# Redesigning a minibinder against ribosomal protein uL24

The target was large ribosomal subunit protein uL24 from Pseudomonadota.

Target sequence: MKRIKSGDEVIVIAGKSKGHIGKVLRVIDDAVVVEGGNLIKKHIKPNPQKPENKGGIIAREAPLHVSNVAHYNPVTKKADKVGFKYLESNGVSKKVRYYKSNNEIIDRI

Starting minibinder sequence: GDEDEGDSPDARKFKRMLKRSLKKYEKKADKLKKKGYSKKKVENLKKRIRKLYRKYKREIKAKESPRDMRDARPMGALEMAELIDELKAQ

Backbone model:
Amino acid sequence: MKRIKSGDEVIVIAGKSKGHIGKVLRVIDDAVVVEGGNLIKKHIKPNPQKPENKGGIIAREAPLHVSNVAHYNPVTKKADKVGFKYLESNGVSKKVRYYKSNNEIIDRI
Amino acid sequence: GDEDEGDSPDARKFKRMLKRSLKKYEKKADKLKKKGYSKKKVENLKKRIRKLYRKYKREIKAKESPRDMRDARPMGALEMAELIDELKAQ
Repeated sequence: MKRIKSGDEVIVIAGKSKGHIGKVLRVIDDAVVVEGGNLIKKHIKPNPQKPENKGGIIAREAPLHVSNVAHYNPVTKKADKVGFKYLESNGVSKKVRYYKSNNEIIDRI
Repeated sequence: GDEDEGDSPDARKFKRMLKRSLKKYEKKADKLKKKGYSKKKVENLKKRIRKLYRKYKREIKAKESPRDMRDARPMGALEMAELIDELKAQ
């Protein structure tokens, strides 16, 4: 079970984007893309077959290594650690994540 | 693999990880044929994915520190994934 999944609220704890809070847009192996985080410039080349599209420079999120982010607990408004535990749902034991600071379940049934 | 003589252990590691990303996204591109995307568009997509693989393989080799090598690999994987999204949005 991965510690960080798409849709999780995270805070950047190291690097240029330290302090940024946002949702995980995508997980790529050991890195994550965080909405609005770790912005870089991307050069878009003009498409000769579409003259109205002149290209340019846009900002886009670059991946952040998972060691540089932590879960953000919206109740405590702090970076938090997550734990794993089993809950029973419909007779099936399901592994879920929870915020360690207030024991609130992250995953929904 | 695609390892060159003289690569550091870290460079070899990240190149192998990038190669796995290449195979993953080539397979995802091939699955688009089953969803009705043209063979020509899928082959062009795979060509672009391979071009990204070669680009980021060179960038990993050019980096002096393991941290910079580590960053180039996931950027390559992300761009490969985005090319697939781009075709799906057409």

Nothing here was measured in an experiment; all structures and binding effects are computational predictions.

## Around the target's I28 and D29

The first step, Y25R in the binder's second helix, was predicted to improve binding. The tyrosine had only grazed target I28, whereas the arginine formed a salt bridge with target D29. Binder S21 also gained a hydrogen bond to D29, while binder M75 lost contact with target P63. A long, positively charged side chain probably suited this acidic loop better than an aromatic ring did. The variant became the template, the best design so far and the base for further replacements.

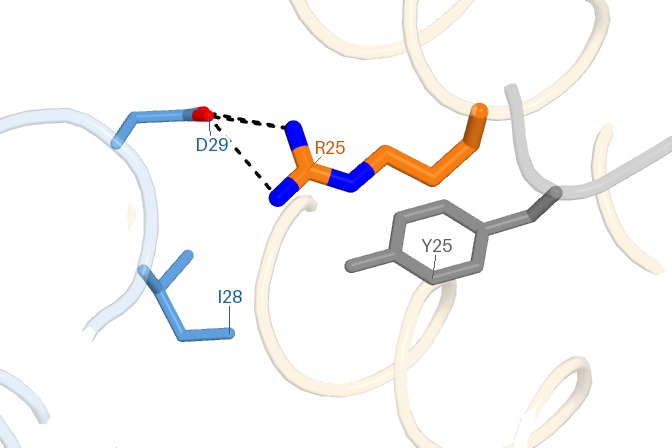
Y25R beside target I28 and D29, with the old side chain in gray, the new one in orange and target residues in blue. Throughout, dashed lines are the polar contacts of just the one model drawn; only those that persist from model to model count as bonds in the text.

R25N+L78Y+A81D scored far below the template. No reliable pose emerged, so the new contacts were unknown. In the template, binder R25 had paired with target D29, while on the fourth helix L78 had rested against target I28, V33 and P63, and A81 had skimmed target R26 and I28. Lost charge pairing, a bulky tyrosine or an acid beside a hydrophobic surface could each have contributed.

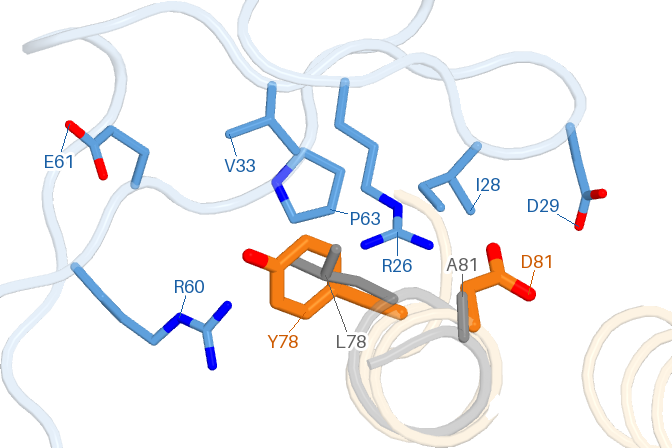
L78Y and A81D, with the variant laid onto the earlier pose, near target R26, I28, V33 and P63.

A81W alone was strongly disfavored by the calculation. Despite its size, the tryptophan made only the same marginal contact with target R26 and I28 as the alanine, and binder R25 lost its salt bridge to target D29. Accommodating the large ring may have disturbed the fit nearby.

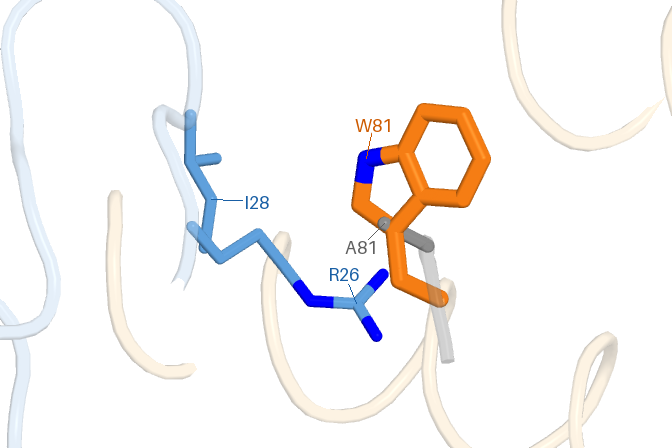
A81W next to target R26 and I28.

The next replacement, A77I in the fourth helix, was expected to hurt. Alanine had lightly brushed target I28 and D29, and isoleucine settled against I28. Elsewhere, binder M17 met target H65, binder R67 met target K16, and binder R20 took over from binder R73 in pairing with target D30. These shifts suggested a rearranged interface, but did not clearly explain the decline.

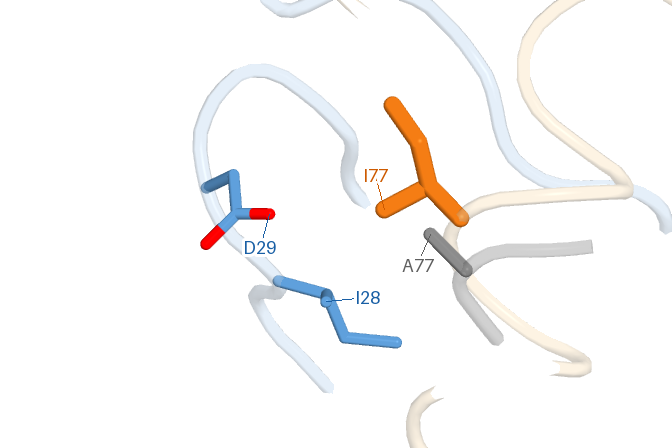
A77I alongside target I28 and D29.

## From the target's R26 to its acidic loop

With D85E, the design was predicted to bind worse. The aspartate on the fourth helix had formed a salt bridge with target R26, which the glutamate hardly engaged. Both carry a negative charge, so geometry was the likely cause: the extra methylene may have put the carboxylate out of position.

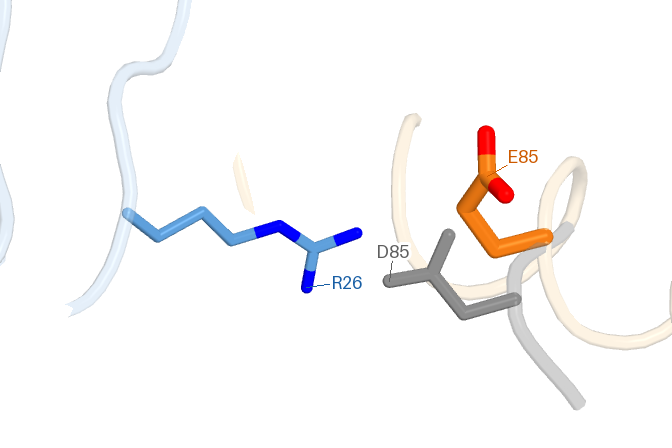
D85E near target R26.

R25S+A77V+L78Y was expected to be a much weaker binder, and it could not be placed on the target with confidence. Serine removed the charge that had paired with target D29, valine added a branch near target I28, and tyrosine replaced the leucine lying on target I28, V33 and P63. L78Y had now appeared in both variants with uncertain poses, but each had also lost binder R25, so the effects could not be separated.

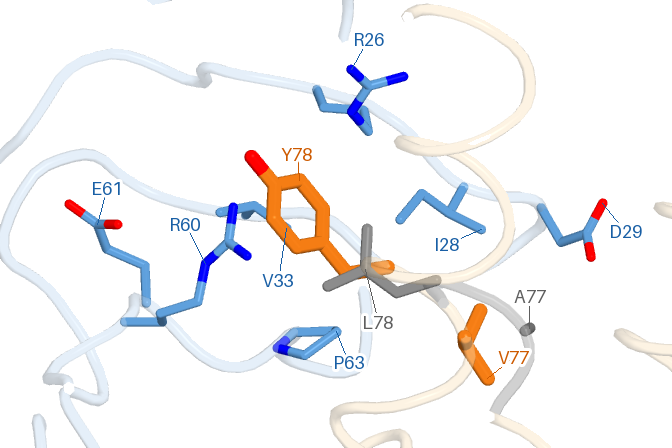
L78Y and A77V among target residues including I28, D29, V33 and P63.

The calculation also heavily disfavored K24R+R25K+D85S, again without a dependable pose. Binder K24 and R25 had both formed salt bridges with target D29, and binder D85 with target R26. Swapping lysine and arginine preserved charge but altered reach and hydrogen bonding, while serine gave up the charge facing R26. Either change might have mattered, and the template still carried only Y25R.

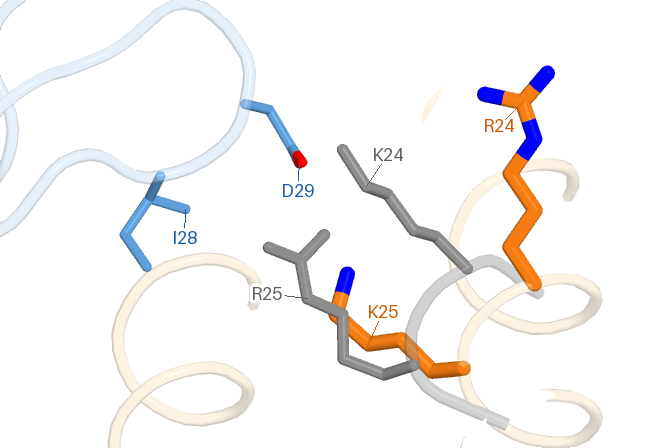
R25K and K24R, with the variant laid onto the earlier pose, beside target I28 and D29.

## The target's P63 to H65 loop and the periphery

P74L, in the fourth helix, scored above the template. Proline had leaned on target P63, while leucine spread across target A31, P63, L64 and H65. Binder M75 also recovered its contact with P63. The longer hydrophobic side chain probably filled this surface more completely, and removing proline may have helped the helix by restoring a backbone hydrogen bond donor. P74L joined Y25R in the template.

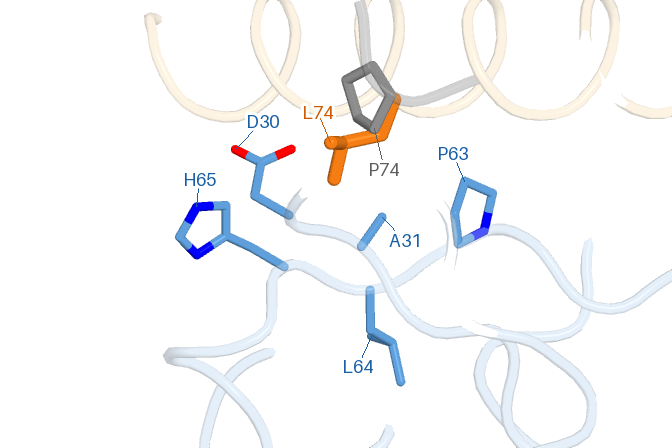
P74L with target D30, A31, P63, L64 and H65.

R70M left predicted binding about the same and was not kept. Arginine and methionine both lay against target H65 from the binder's fourth helix. That contact seemed to depend more on a long side chain than on a positive charge.

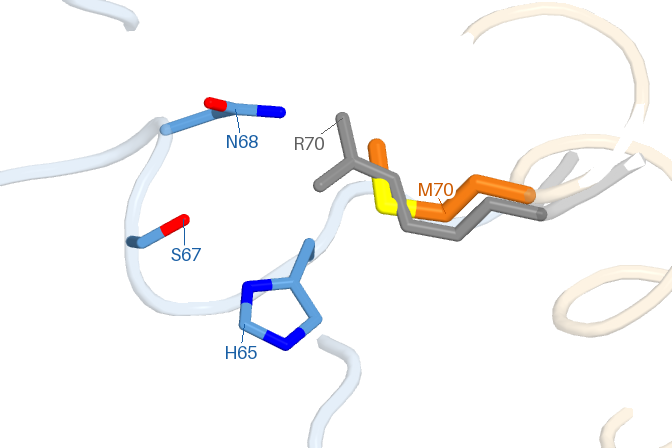
R70M near target H65, S67 and N68.

A29V, in the binder's second helix, scored roughly level with the template and was set aside. Neither alanine nor valine made a lasting contact with the target, so the added bulk presumably had nothing to act on.

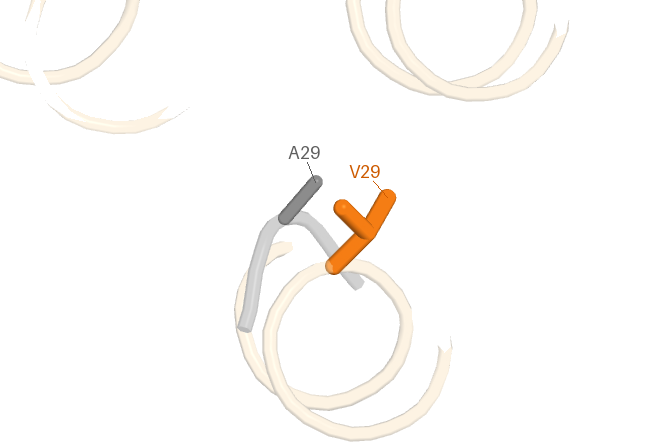
A29V on the binder, with no target residue close enough to be drawn.

R67Y was expected neither to help nor to hurt. This fourth-helix arginine had only skirted target G15 and K16, and the tyrosine found no consistent partner. The position appeared to contribute little, and the template stayed as it was.

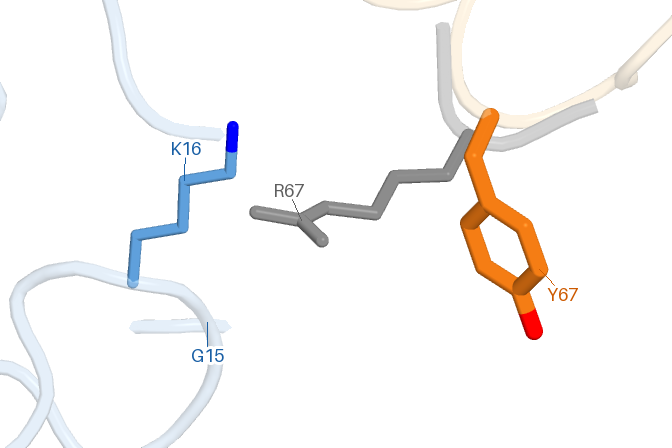
R67Y in the vicinity of target G15 and K16.

## Charge pairs with the target's R60, D29 and K42

The E82Y variant was predicted to bind far worse. Glutamate on the fourth helix had held a salt bridge with target R60, whereas tyrosine made only glancing contact with target R26, V33 and R60. The neutral ring apparently gave up a valuable charge pair without finding a snug fit in return.

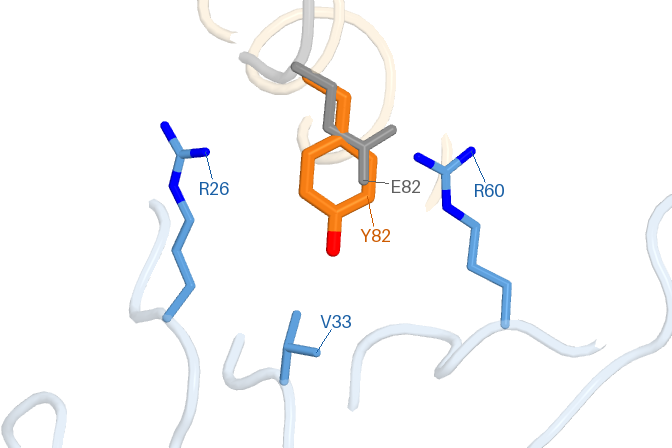
E82Y facing target R26, V33 and R60.

R25N, this time on its own, scored below the template. The salt bridge to target D29 disappeared, the asparagine made no stable contact, and binder L78 came away from target I28. Like the original tyrosine, asparagine is uncharged, which supported the idea that this position benefited from a positive charge within reach of D29.

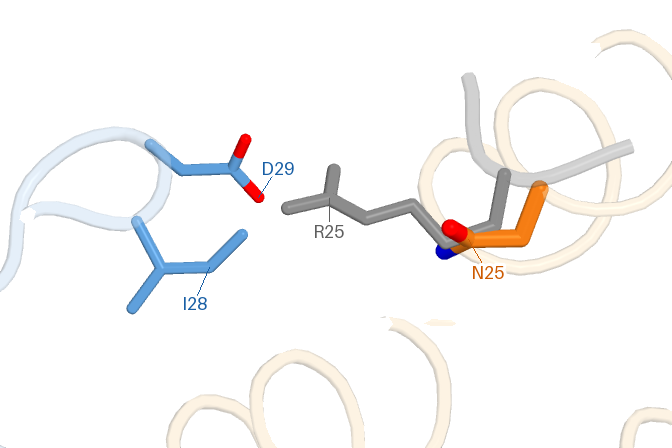
R25N beside target I28 and D29.

E79Y made little difference to the calculation and was not adopted. The glutamate's salt bridge with target K42 gave way to a tyrosine resting against the same lysine, which may have compensated. Glutamate-to-tyrosine replacements one helical turn apart, at binder positions 79 and 82, thus had very different predicted costs.

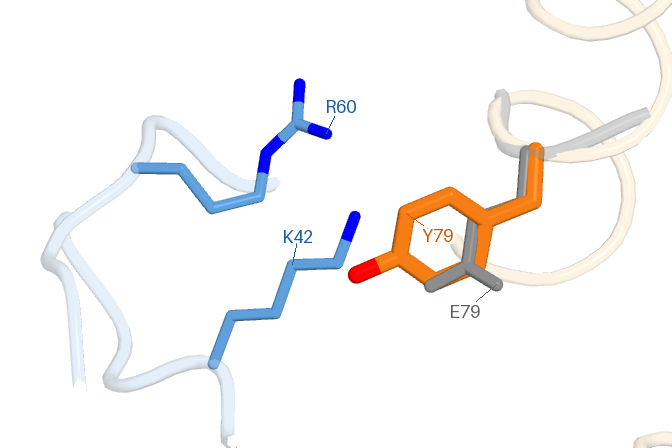
E79Y with target K42 and R60.

## Along the face of the fourth helix

L78F+E79K+D85R was expected to hurt badly. Phenylalanine kept the leucine's contacts with target I28, V33 and P63, but binder K79 lost the pairing with target K42, and binder R85 lay against target R26, bringing like charges together. Binder E82 gained a salt bridge to R26, and binder M75 lost touch with target A62. Reversing charges opposite a basic surface was a plausible cause, although this step did not isolate it from L78F.

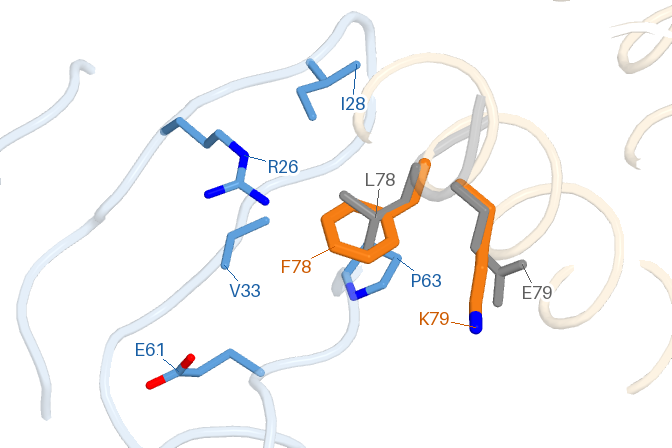
L78F and E79K, with the old binder laid onto the new pose, near target R26, I28, V33 and P63.

R70T+R73H+A81W likewise scored far below the template. Threonine lost the contact with target H65, and histidine lost the salt bridge with target D30. This time the tryptophan did press against target R26 and I28, but binder L78 left target V33 and binder D85 no longer paired with R26. A new salt bridge between binder D68 and target K16 was evidently not enough to compensate. As with A81W alone, the large ring came with losses elsewhere, though here the other replacements could have shared the blame.

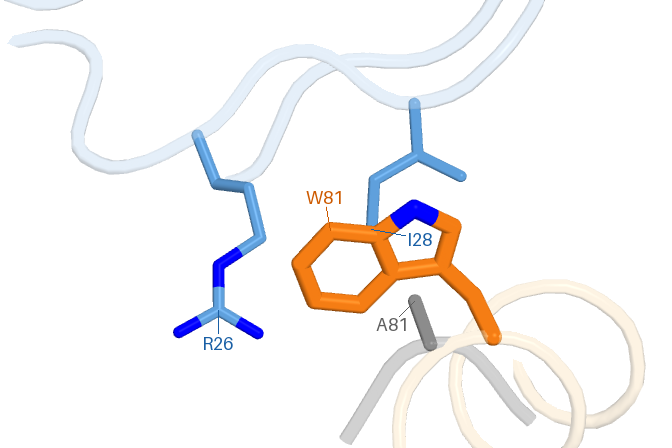
A81W shown with target R26 and I28.

A much weaker binder was also expected from L74A+L78M+E79N. Alanine retained only target P63 from the broad patch that binder L74 had covered, and methionine kept target I28 and P63 but missed V33. Asparagine exchanged the salt bridge with target K42 for a hydrogen bond to target R60, while binder R73 gained a salt bridge with target D29. Thinner hydrophobic coverage was a likely explanation, though no single replacement could be held responsible.

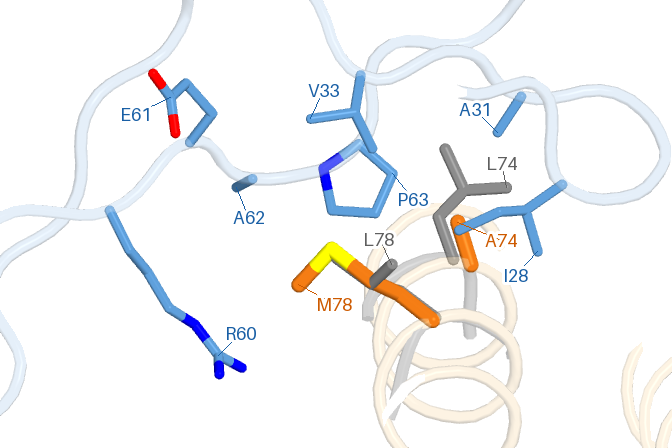
L78M and L74A amid target residues including I28, A31, V33 and P63.

R48D+M75V+A77I was favored by the calculation and became the template. Binder position 48, in the third helix, had no persistent target contact before or after. Valine kept the methionine's contacts with target I40 and P63 but not A62, and isoleucine settled against target I28. Binder L74 additionally reached target D30, while target R60 gained a contact with binder L78 and a salt bridge with binder E79.

A77I alone had been disfavored on an earlier template. Leucine at binder position 74 or the smaller valine at 75 may have let the helix seat differently, but the gain could be credited only to the combination.

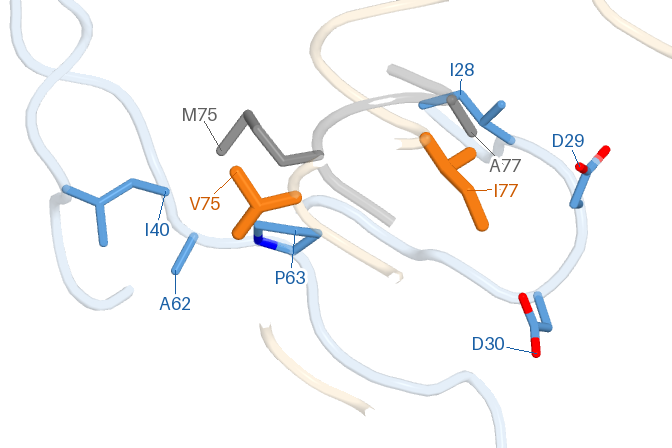
M75V and A77I near target residues including I28, I40, A62 and P63.

On this template, L78F was predicted to bind worse. Leucine had contacted target V33, R60 and P63, and phenylalanine traded R60 for target I28. Its neighbors lost ground too: binder V75 separated from target I40, binder E79 lost its salt bridge with target R60, and binder E82 no longer nestled against target K42. The larger, stiffer ring may have kept the surrounding helix from fitting closely.

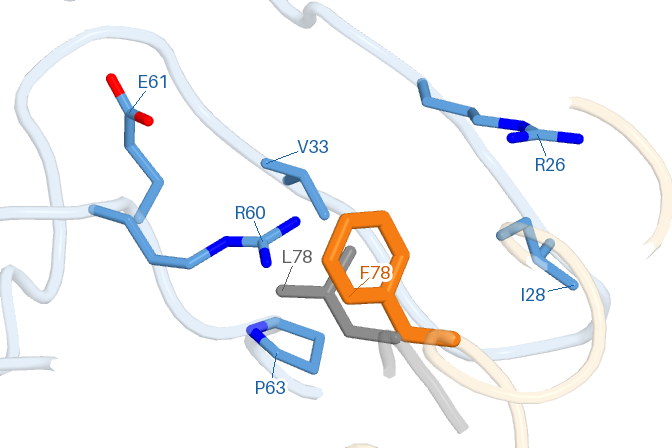
L78F surrounded by target residues including I28, V33, R60 and P63.

## The resulting interface

The best design overall carried Y25R+R48D+P74L+M75V+A77I. It was predicted to bind far better than the starting design, with a confidently modelled interface.

Final sequence: GDEDEGDSPDARKFKRMLKRSLKKREKKADKLKKKGYSKKKVENLKKDIRKLYRKYKREIKAKESPRDMRDARLVGILEMAELIDELKAQ

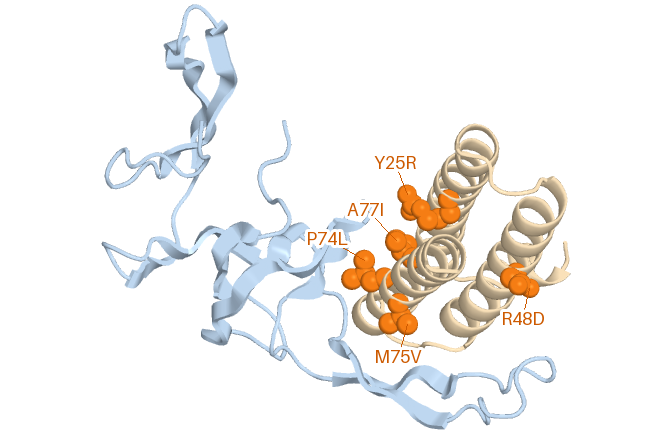
The whole final complex, with the target in pale blue, the binder in pale orange and side chains that differ from the start as orange spheres.

## What uL24 wanted from a binder

The predictions favored a helix with an aliphatic center. Binder L74 covered target D30, A31 and the loop from P63 to H65, and binder L78 sat on target V33, R60 and P63. Around them, binder V75 met target I40 and P63, while binder I77 and a small A81 met target I28. V75 and I77 were favored only as part of a combination.

Around that center, the calculation preferred complementary charges. Basic binder residues faced the acidic loop, with K24 and R25 on target D29 and R73 on target D30. Acidic binder residues faced the basic strands, with E79 and E82 on target R60, E82 and E86 on target K42, and D85 on target R26. Single replacements gave the clearest support to arginine at binder position 25, glutamate at 82 and the short aspartate at 85, whereas positions 29, 67, 70 and 79 each tolerated the replacement tried there alone.

The predictions argued against large aromatic rings at binder positions 78, 81 and 82, against removing the charge at 25, and against lengthening the acid at 85. Less directly, the combined replacements also cautioned against shrinking binder L74 or placing positive charges opposite target R26 and K42.